Mutating an antibody against a flagellar FlbD family protein

The target, a flagellar FlbD family protein from Terriglobia: MIRLTRLNHASLVLNSDLIEHIDVTPDTVITLTTGQILRVRESADQVIQGIVDFRRKIFGPVESCRVCGEDPDQEVELPSSSISEEPGRID

The starting antibody Fv, numbered sequentially along each chain: VH: EVQLVQSGAEVKKPGASVKVSCKASGYTFTDAIISWVRQAPGQRLEWMGYIHPSDGSTKYNEKFTGRVTITRDTSASTAYMELSSLRSEDTAVYYCARTYIRKGKWTNPGLDYWGQGTLVTVSS VL: DIQMTQSPSSLSASVGDRVTITCRASQDIDYILNWYQQKPGKAPKLLLYYADDLESGVPSRFSGSGSGTDYTLTISSLQPEDFATYFCQQFEGTPWTFGGGTKVEIK

Co-folded model of the target and the binder:
Amino acid sequence: MIRLTRLNHASLVLNSDLIEHIDVTPDTVITLTTGQILRVRESADQVIQGIVDFRRKIFGPVESCRVCGEDPDQEVELPSSSISEEPGRID
Amino acid sequence: EVQLVQSGAEVKKPGASVKVSCKASGYTFTDAIISWVRQAPGQRLEWMGYIHPSDGSTKYNEKFTGRVTITRDTSASTAYMELSSLRSEDTAVYYCARTYIRKGKWTNPGLDYWGQGTLVTVSS
Amino acid sequence: DIQMTQSPSSLSASVGDRVTITCRASQDIDYILNWYQQKPGKAPKLLLYYADDLESGVPSRFSGSGSGTDYTLTISSLQPEDFATYFCQQFEGTPWTFGGGTKVEIK
């Protein structure tokens, strides 16, 4: 779910999984998989950033499957190691 | 400073073609749509079409179908409008204008910078 | 094509007057409208976009309102530099179309 702004300044919350494509003509025109057309005040880049940020919140613990098969809490009492904790995990 | 500088005035005979240039400076050329808009003496502004300078895609006013061609040269930061089969009613000032599409959070869909205009006179 | 009808076609006013210009679209354009100022021999200048958002550098005496088919440009206190022609432009659909303009003249 992402927050967007209608042309009349009203807030809306959109299920971003319903976005089929975005056109810039010159405003931001969102076509939904349902066939509905939404125009928003946000730039296309801002809409995309909102989607990225939302997906990072959902999948934050499991980015790129780097930790697939490992316990994220595994670092011994943890935080894992600090900043770039992967010398022994790289490759 | 954003500037759009157009080529100079032209006098043409009916049936000829004209190509007007619009050189952009002060911003990244591919970050803005360029539109062409004309104004005959004492008349309203009339939109002719636009070009997305990043991929060259265009949209035209169907009133000019077959007569108008909008192109660009990204290496020269220049857009062009060519109008063929000129008639006396094509006598007008021709403007290029931009809409900046790579902005931070919010869009501004207006034609925010305009060229100085190019007078094209079609006379027998 | 979406037709844009402006009224009045001209008006006379004095410095300090409140001026109201209207623009009517032939169909609902849902705030997808810009306002421009044009002085003789000059290119147009963007004043407002999305019907009511003020362009950077434009004085706050300019404001916009409206919805659906009916839109209004207001100049709250007319200044000497405001004597010009004003016109609206819809961008809801192509072709983009402009109003016929409203000439604001000194009384």

Every structure and binding outcome here was computed rather than measured.

The first step paired VH K105L with VL Y50E. VH Lys105 had shared a backbone hydrogen bond with target Ser43 and rested against Gln46, while VL Tyr50 lay against target Leu7, Asp27 and Arg41. In the model, the pair appeared to leave the binder far worse at binding, with no reliable pose. Trading an aromatic ring for a negative charge beside Asp27 may have hurt, but neither mutation was tested alone.

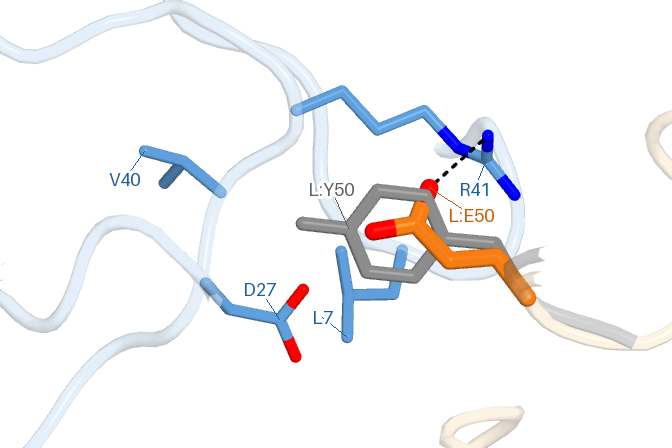
VL Y50E near target Leu7, Asp27, Val40 and Arg41, with the old side chain gray, the new one orange and target residues blue. The close-ups each come from a single predicted structure, whose polar contacts are dashed; only those that persist from model to model count as bonds in the text.

Next came VL Y31W and VL D53L. Tyr31 had leaned on target Leu7 and Asn8, and Asp53 had formed a salt bridge with target Arg41. Together they were a predicted setback for binding, and the complex could not be placed with confidence. Leucine cannot keep a salt bridge and tryptophan needs more room, so either could have been responsible.

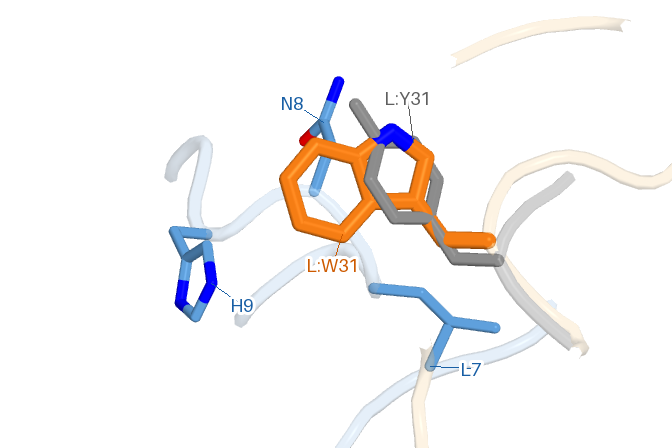
VL Y31W with target Leu7, Asn8 and His9.

VH P109F replaced a CDR-H3 proline that only grazed target Pro26 and Asp27. Versus the baseline, still the starting design, this variant was predicted to be a much weaker binder. No dependable pose emerged. Proline restricts the backbone, so it may have been shaping the loop, or the space may have been too small for phenylalanine.

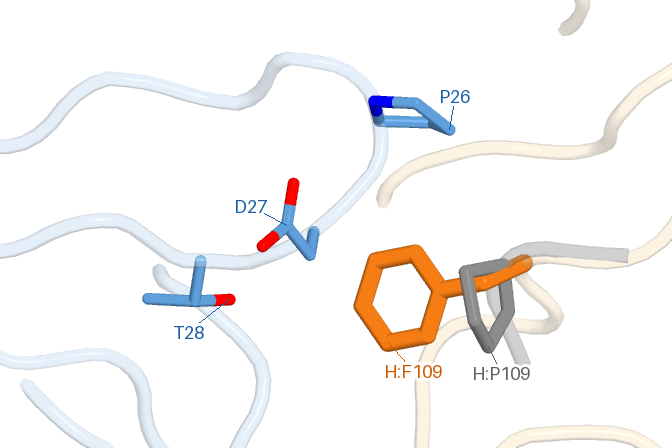
VH P109F with target Pro26, Asp27 and Thr28.

VL I32V trimmed a side chain that sat against target Leu7 and Arg39. Predicted binding stayed about where it was, and the baseline stood. Valine kept the Arg39 contact and gave up Leu7, suggesting that this bit of packing was worth little.

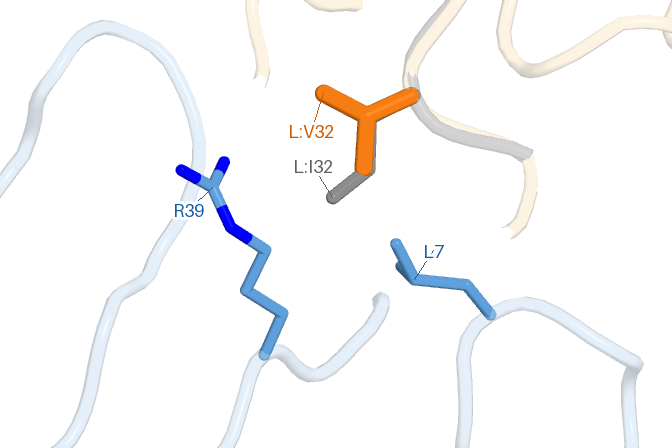
VL I32V with target Leu7 and Arg39, the old binder overlaid on the new pose.

VH Y50F removed the hydroxyl from a tyrosine that brushed target Thr25. The modelled binder appeared no better or worse, so the mutation was not kept. Phenylalanine made no consistent target contact, as might be expected at the fringe of the interface.

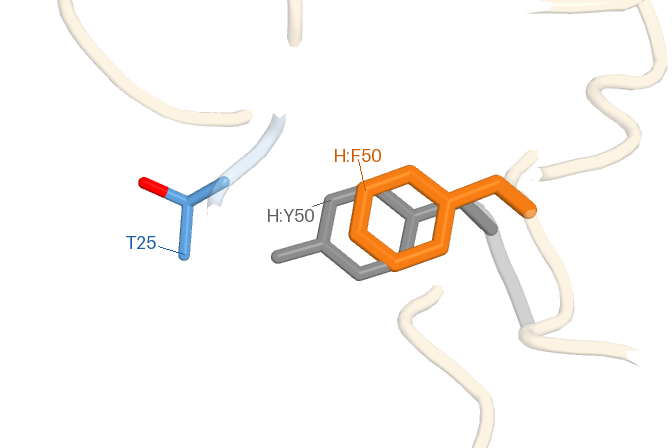
VH Y50F with target Thr25.

VL I32A cut the isoleucine against target Leu7 and Arg39 back to a methyl group. It was a predicted improvement for binding and became the baseline. Alanine only skimmed Leu7, but the backbone of VL Phe91 gained a hydrogen bond to target Arg39. Perhaps alanine made room for that arginine to approach CDR-L3, where the branched isoleucine and valine did not.

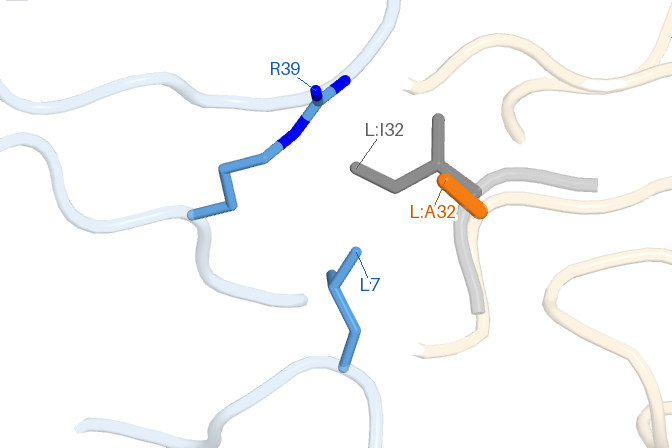
VL I32A with target Leu7 and Arg39.

VH W106R replaced a tryptophan lying across target Thr5, Arg41 and Glu42. Against the new baseline, the variant was predicted to be the weaker binder. Yet arginine touched Thr5 and Arg41, hydrogen-bonded to Thr5, formed a salt bridge with Glu42 and bonded to Gln46 through its backbone. Nearby, VH Gly104 lost its bond to target Ser43, while VH Lys105 rearranged its own and left Gln46. The new polar contacts may not have repaid the cost of placing a charge beside Arg41.

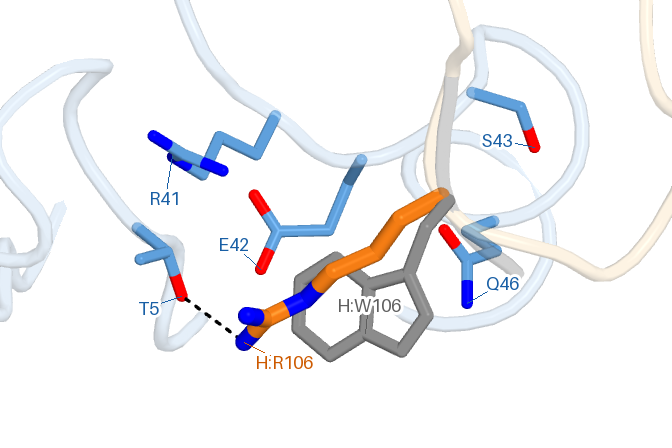
VH W106R with target Thr5, Arg41, Glu42, Ser43 and Gln46.

VH W106P put proline in place of the same tryptophan. Predicted binding was essentially unchanged, as was the baseline. Proline made only glancing contact with target Arg41, Glu42, Ser43 and Gln46. VH Gly104 switched its backbone bond from Ser43 to Asp45, and VH Lys105 shifted as in the previous step. A stiffer loop may have offset the lost aromatic surface.

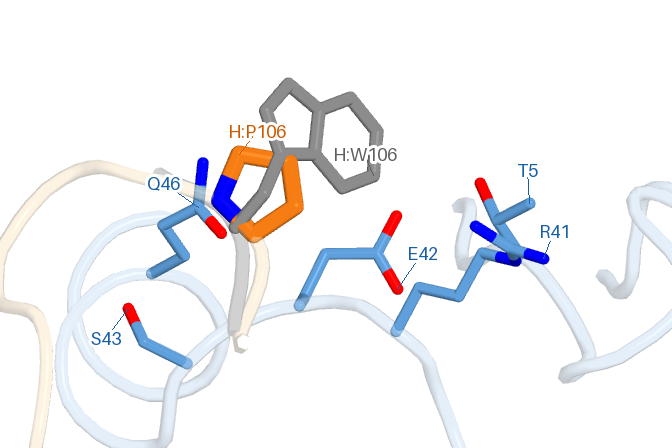
VH W106P with target Thr5, Arg41, Glu42, Ser43 and Gln46.

VH W106D swapped that tryptophan for a short acid. In the model, it appeared to leave the binder worse at binding. Aspartate packed only against target Arg41, without a salt bridge, and VH Gly104 and Lys105 lost their contacts with Ser43 and Gln46. Since arginine had also fared poorly and proline had not, this spot by Arg41 and Glu42 seemed to disfavor either charge.

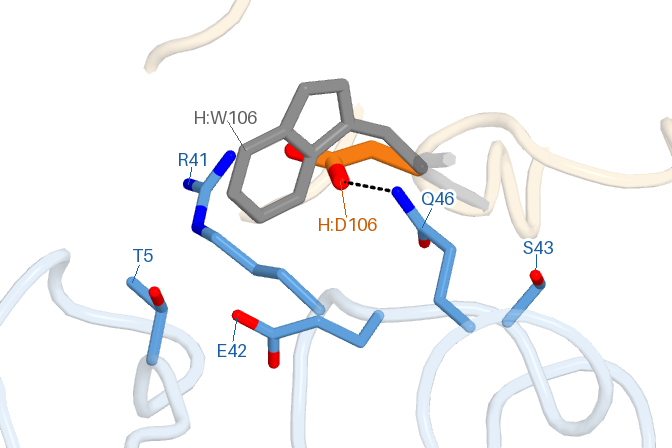
VH W106D with target Thr5, Arg41, Glu42, Ser43 and Gln46.

The next step combined VH W106R with VL E92G. Besides the tryptophan, this removed a glutamate that held target Arg39 through both a backbone hydrogen bond and a salt bridge. The pair was a computed setback for binding. Arg106 repeated its earlier contacts, and Gly92 kept the backbone bond but lost the salt bridge. W106R had already lowered predicted binding alone, so the cost of E92G remained unclear.

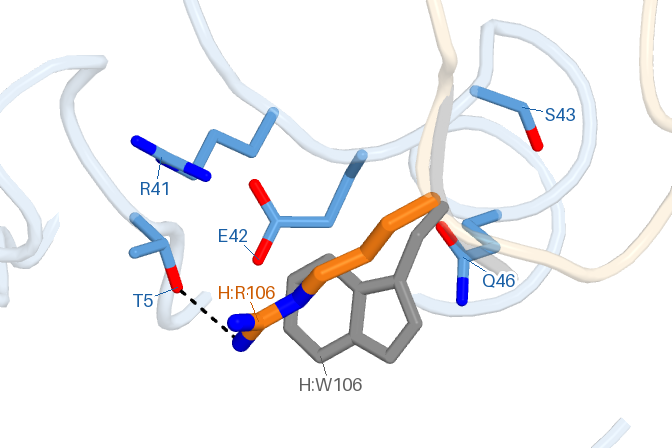
VH W106R with target Thr5, Arg41, Glu42, Ser43 and Gln46.

VL D53E lengthened the acid paired with target Arg41. Versus the baseline, it was predicted to be an equally good binder and was not adopted. Glutamate kept the salt bridge, suggesting that the long, flexible arginine could meet either acid.

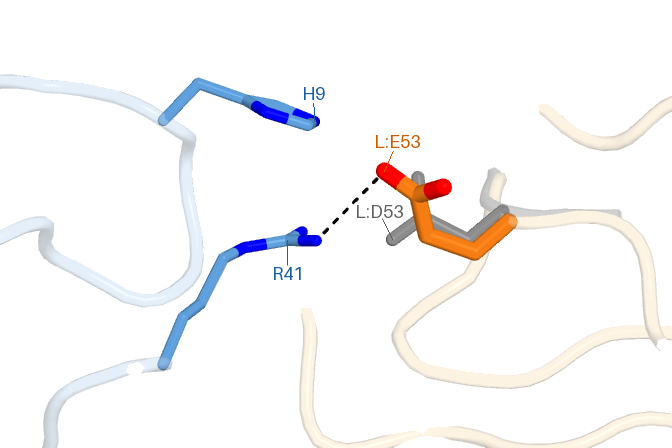
VL D53E with target His9 and Arg41.

VH T107N changed a threonine that touched target Ser43 and bonded to the Arg41 backbone through both its side chain and its own backbone. Predicted binding got better, and the mutation joined the baseline. Asparagine kept those contacts, added hydrogen bonds to target Thr28 and the Glu42 backbone, and packed against Asp27. VL Tyr50 also gained a hydrogen bond to Asp27, while VL Phe91 lost touch with it. The amide, which can donate and accept hydrogen bonds, probably reached polar partners that threonine could not.

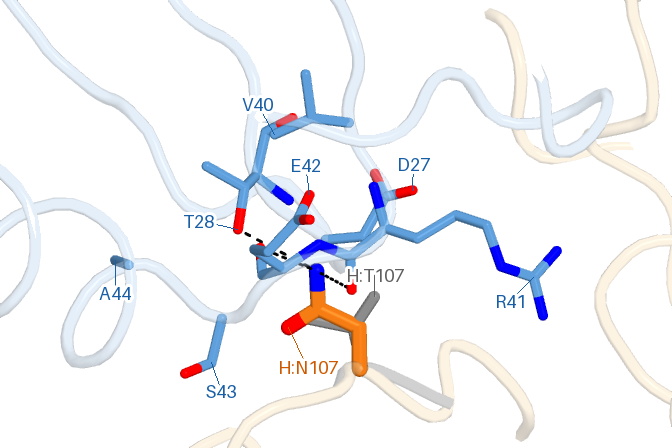
VH T107N with target Asp27, Thr28 and Val40 through Ala44.

VH W106P was then paired with VL D52E. In this baseline, Trp106 rested on target Arg41 and Glu42, and Asp52 hydrogen-bonded to target His9. The modelled binder appeared no better or worse, and the pair was set aside. Proline again made only light contacts, and Glu52 had no lasting partner. VH Gly104 and Lys105 let go of Ser43 and Gln46, while VH Lys103 and Gly104 engaged target Asp45, possibly balancing the losses.

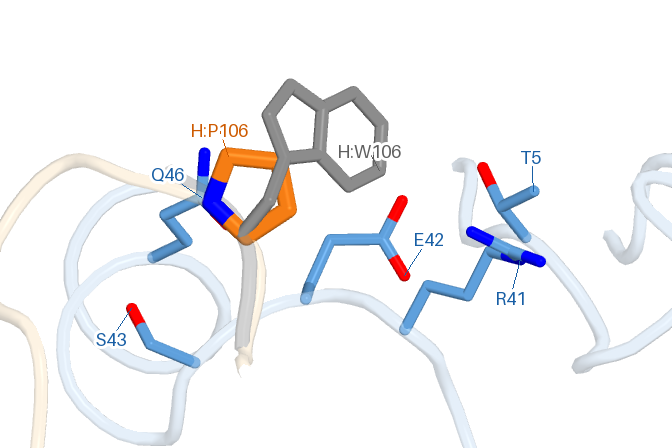
VH W106P with target Thr5, Arg41, Glu42, Ser43 and Gln46.

Another step combined VH P53A with VL D52E. Pro53, in CDR-H2, had no persistent target contact, while Asp52 had its bond to target His9. The pair was a predicted improvement for binding and became the baseline. Neither new residue touched the target consistently, and the His9 bond was gone, so the contacts did not explain the gain. Neither mutation was tested alone, leaving the credit unassigned.

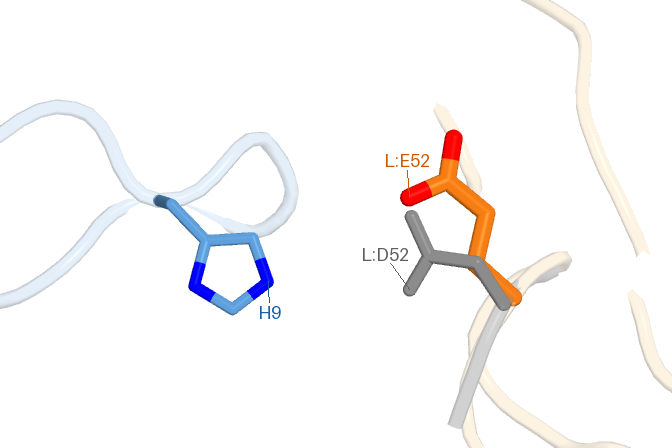
VL D52E with target His9.

VH N107Y replaced the asparagine that by now touched target Asp27 and bonded to Thr28 and the backbone of Val40, Arg41 and Glu42. Versus the baseline, the variant was predicted to be a far weaker binder, and it yielded no trustworthy pose. A site that took threonine and favored asparagine was probably too tight for tyrosine, which could hardly reproduce the amide's bonds.

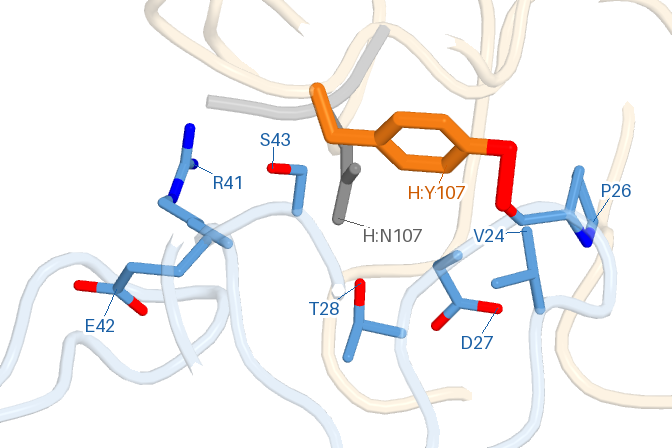
VH N107Y with target Val24, Pro26, Asp27, Thr28, Arg41, Glu42 and Ser43.

The best design carried VH P53A, VH T107N, VL I32A and VL D52E. It was predicted to bind far better than the start, with a confidently modelled interface.

Its sequence: VH: EVQLVQSGAEVKKPGASVKVSCKASGYTFTDAIISWVRQAPGQRLEWMGYIHASDGSTKYNEKFTGRVTITRDTSASTAYMELSSLRSEDTAVYYCARTYIRKGKWNNPGLDYWGQGTLVTVSS VL: DIQMTQSPSSLSASVGDRVTITCRASQDIDYALNWYQQKPGKAPKLLLYYAEDLESGVPSRFSGSGSGTDYTLTISSLQPEDFATYFCQQFEGTPWTFGGGTKVEIK

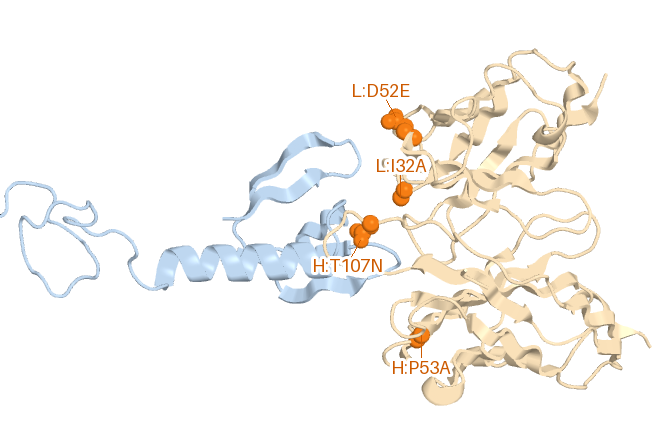
The whole final complex, with the target pale blue, the binder pale orange and side chains that differ from the start as orange spheres.

For this target, the predictions favored a compact polar residue at VH 107, with asparagine tying Thr28 to the backbone from Val40 to Glu42. They favored a small side chain at VL 32, alongside VL Phe91 and Glu92 holding target Arg39. Either acid at VL 53 could pair with target Arg41, and VH 106 worked with uncharged tryptophan or proline.

The favored design also kept VL Tyr31 and Tyr50 against target Leu7, with Tyr50 reaching Asp27 and Arg41. It covered target Pro26 with VH Ile33, VH Thr99, VL Phe91 and VL Trp96, and Val24 with VH His52 and Ile101, though these were never mutated. The predictions argued against bulky aromatics at VH 107 or 109 and either charge at VH 106. Less certainly, because those mutations came in pairs, they argued against disturbing the two VL tyrosines, VH Lys105 or the acid at VL 53.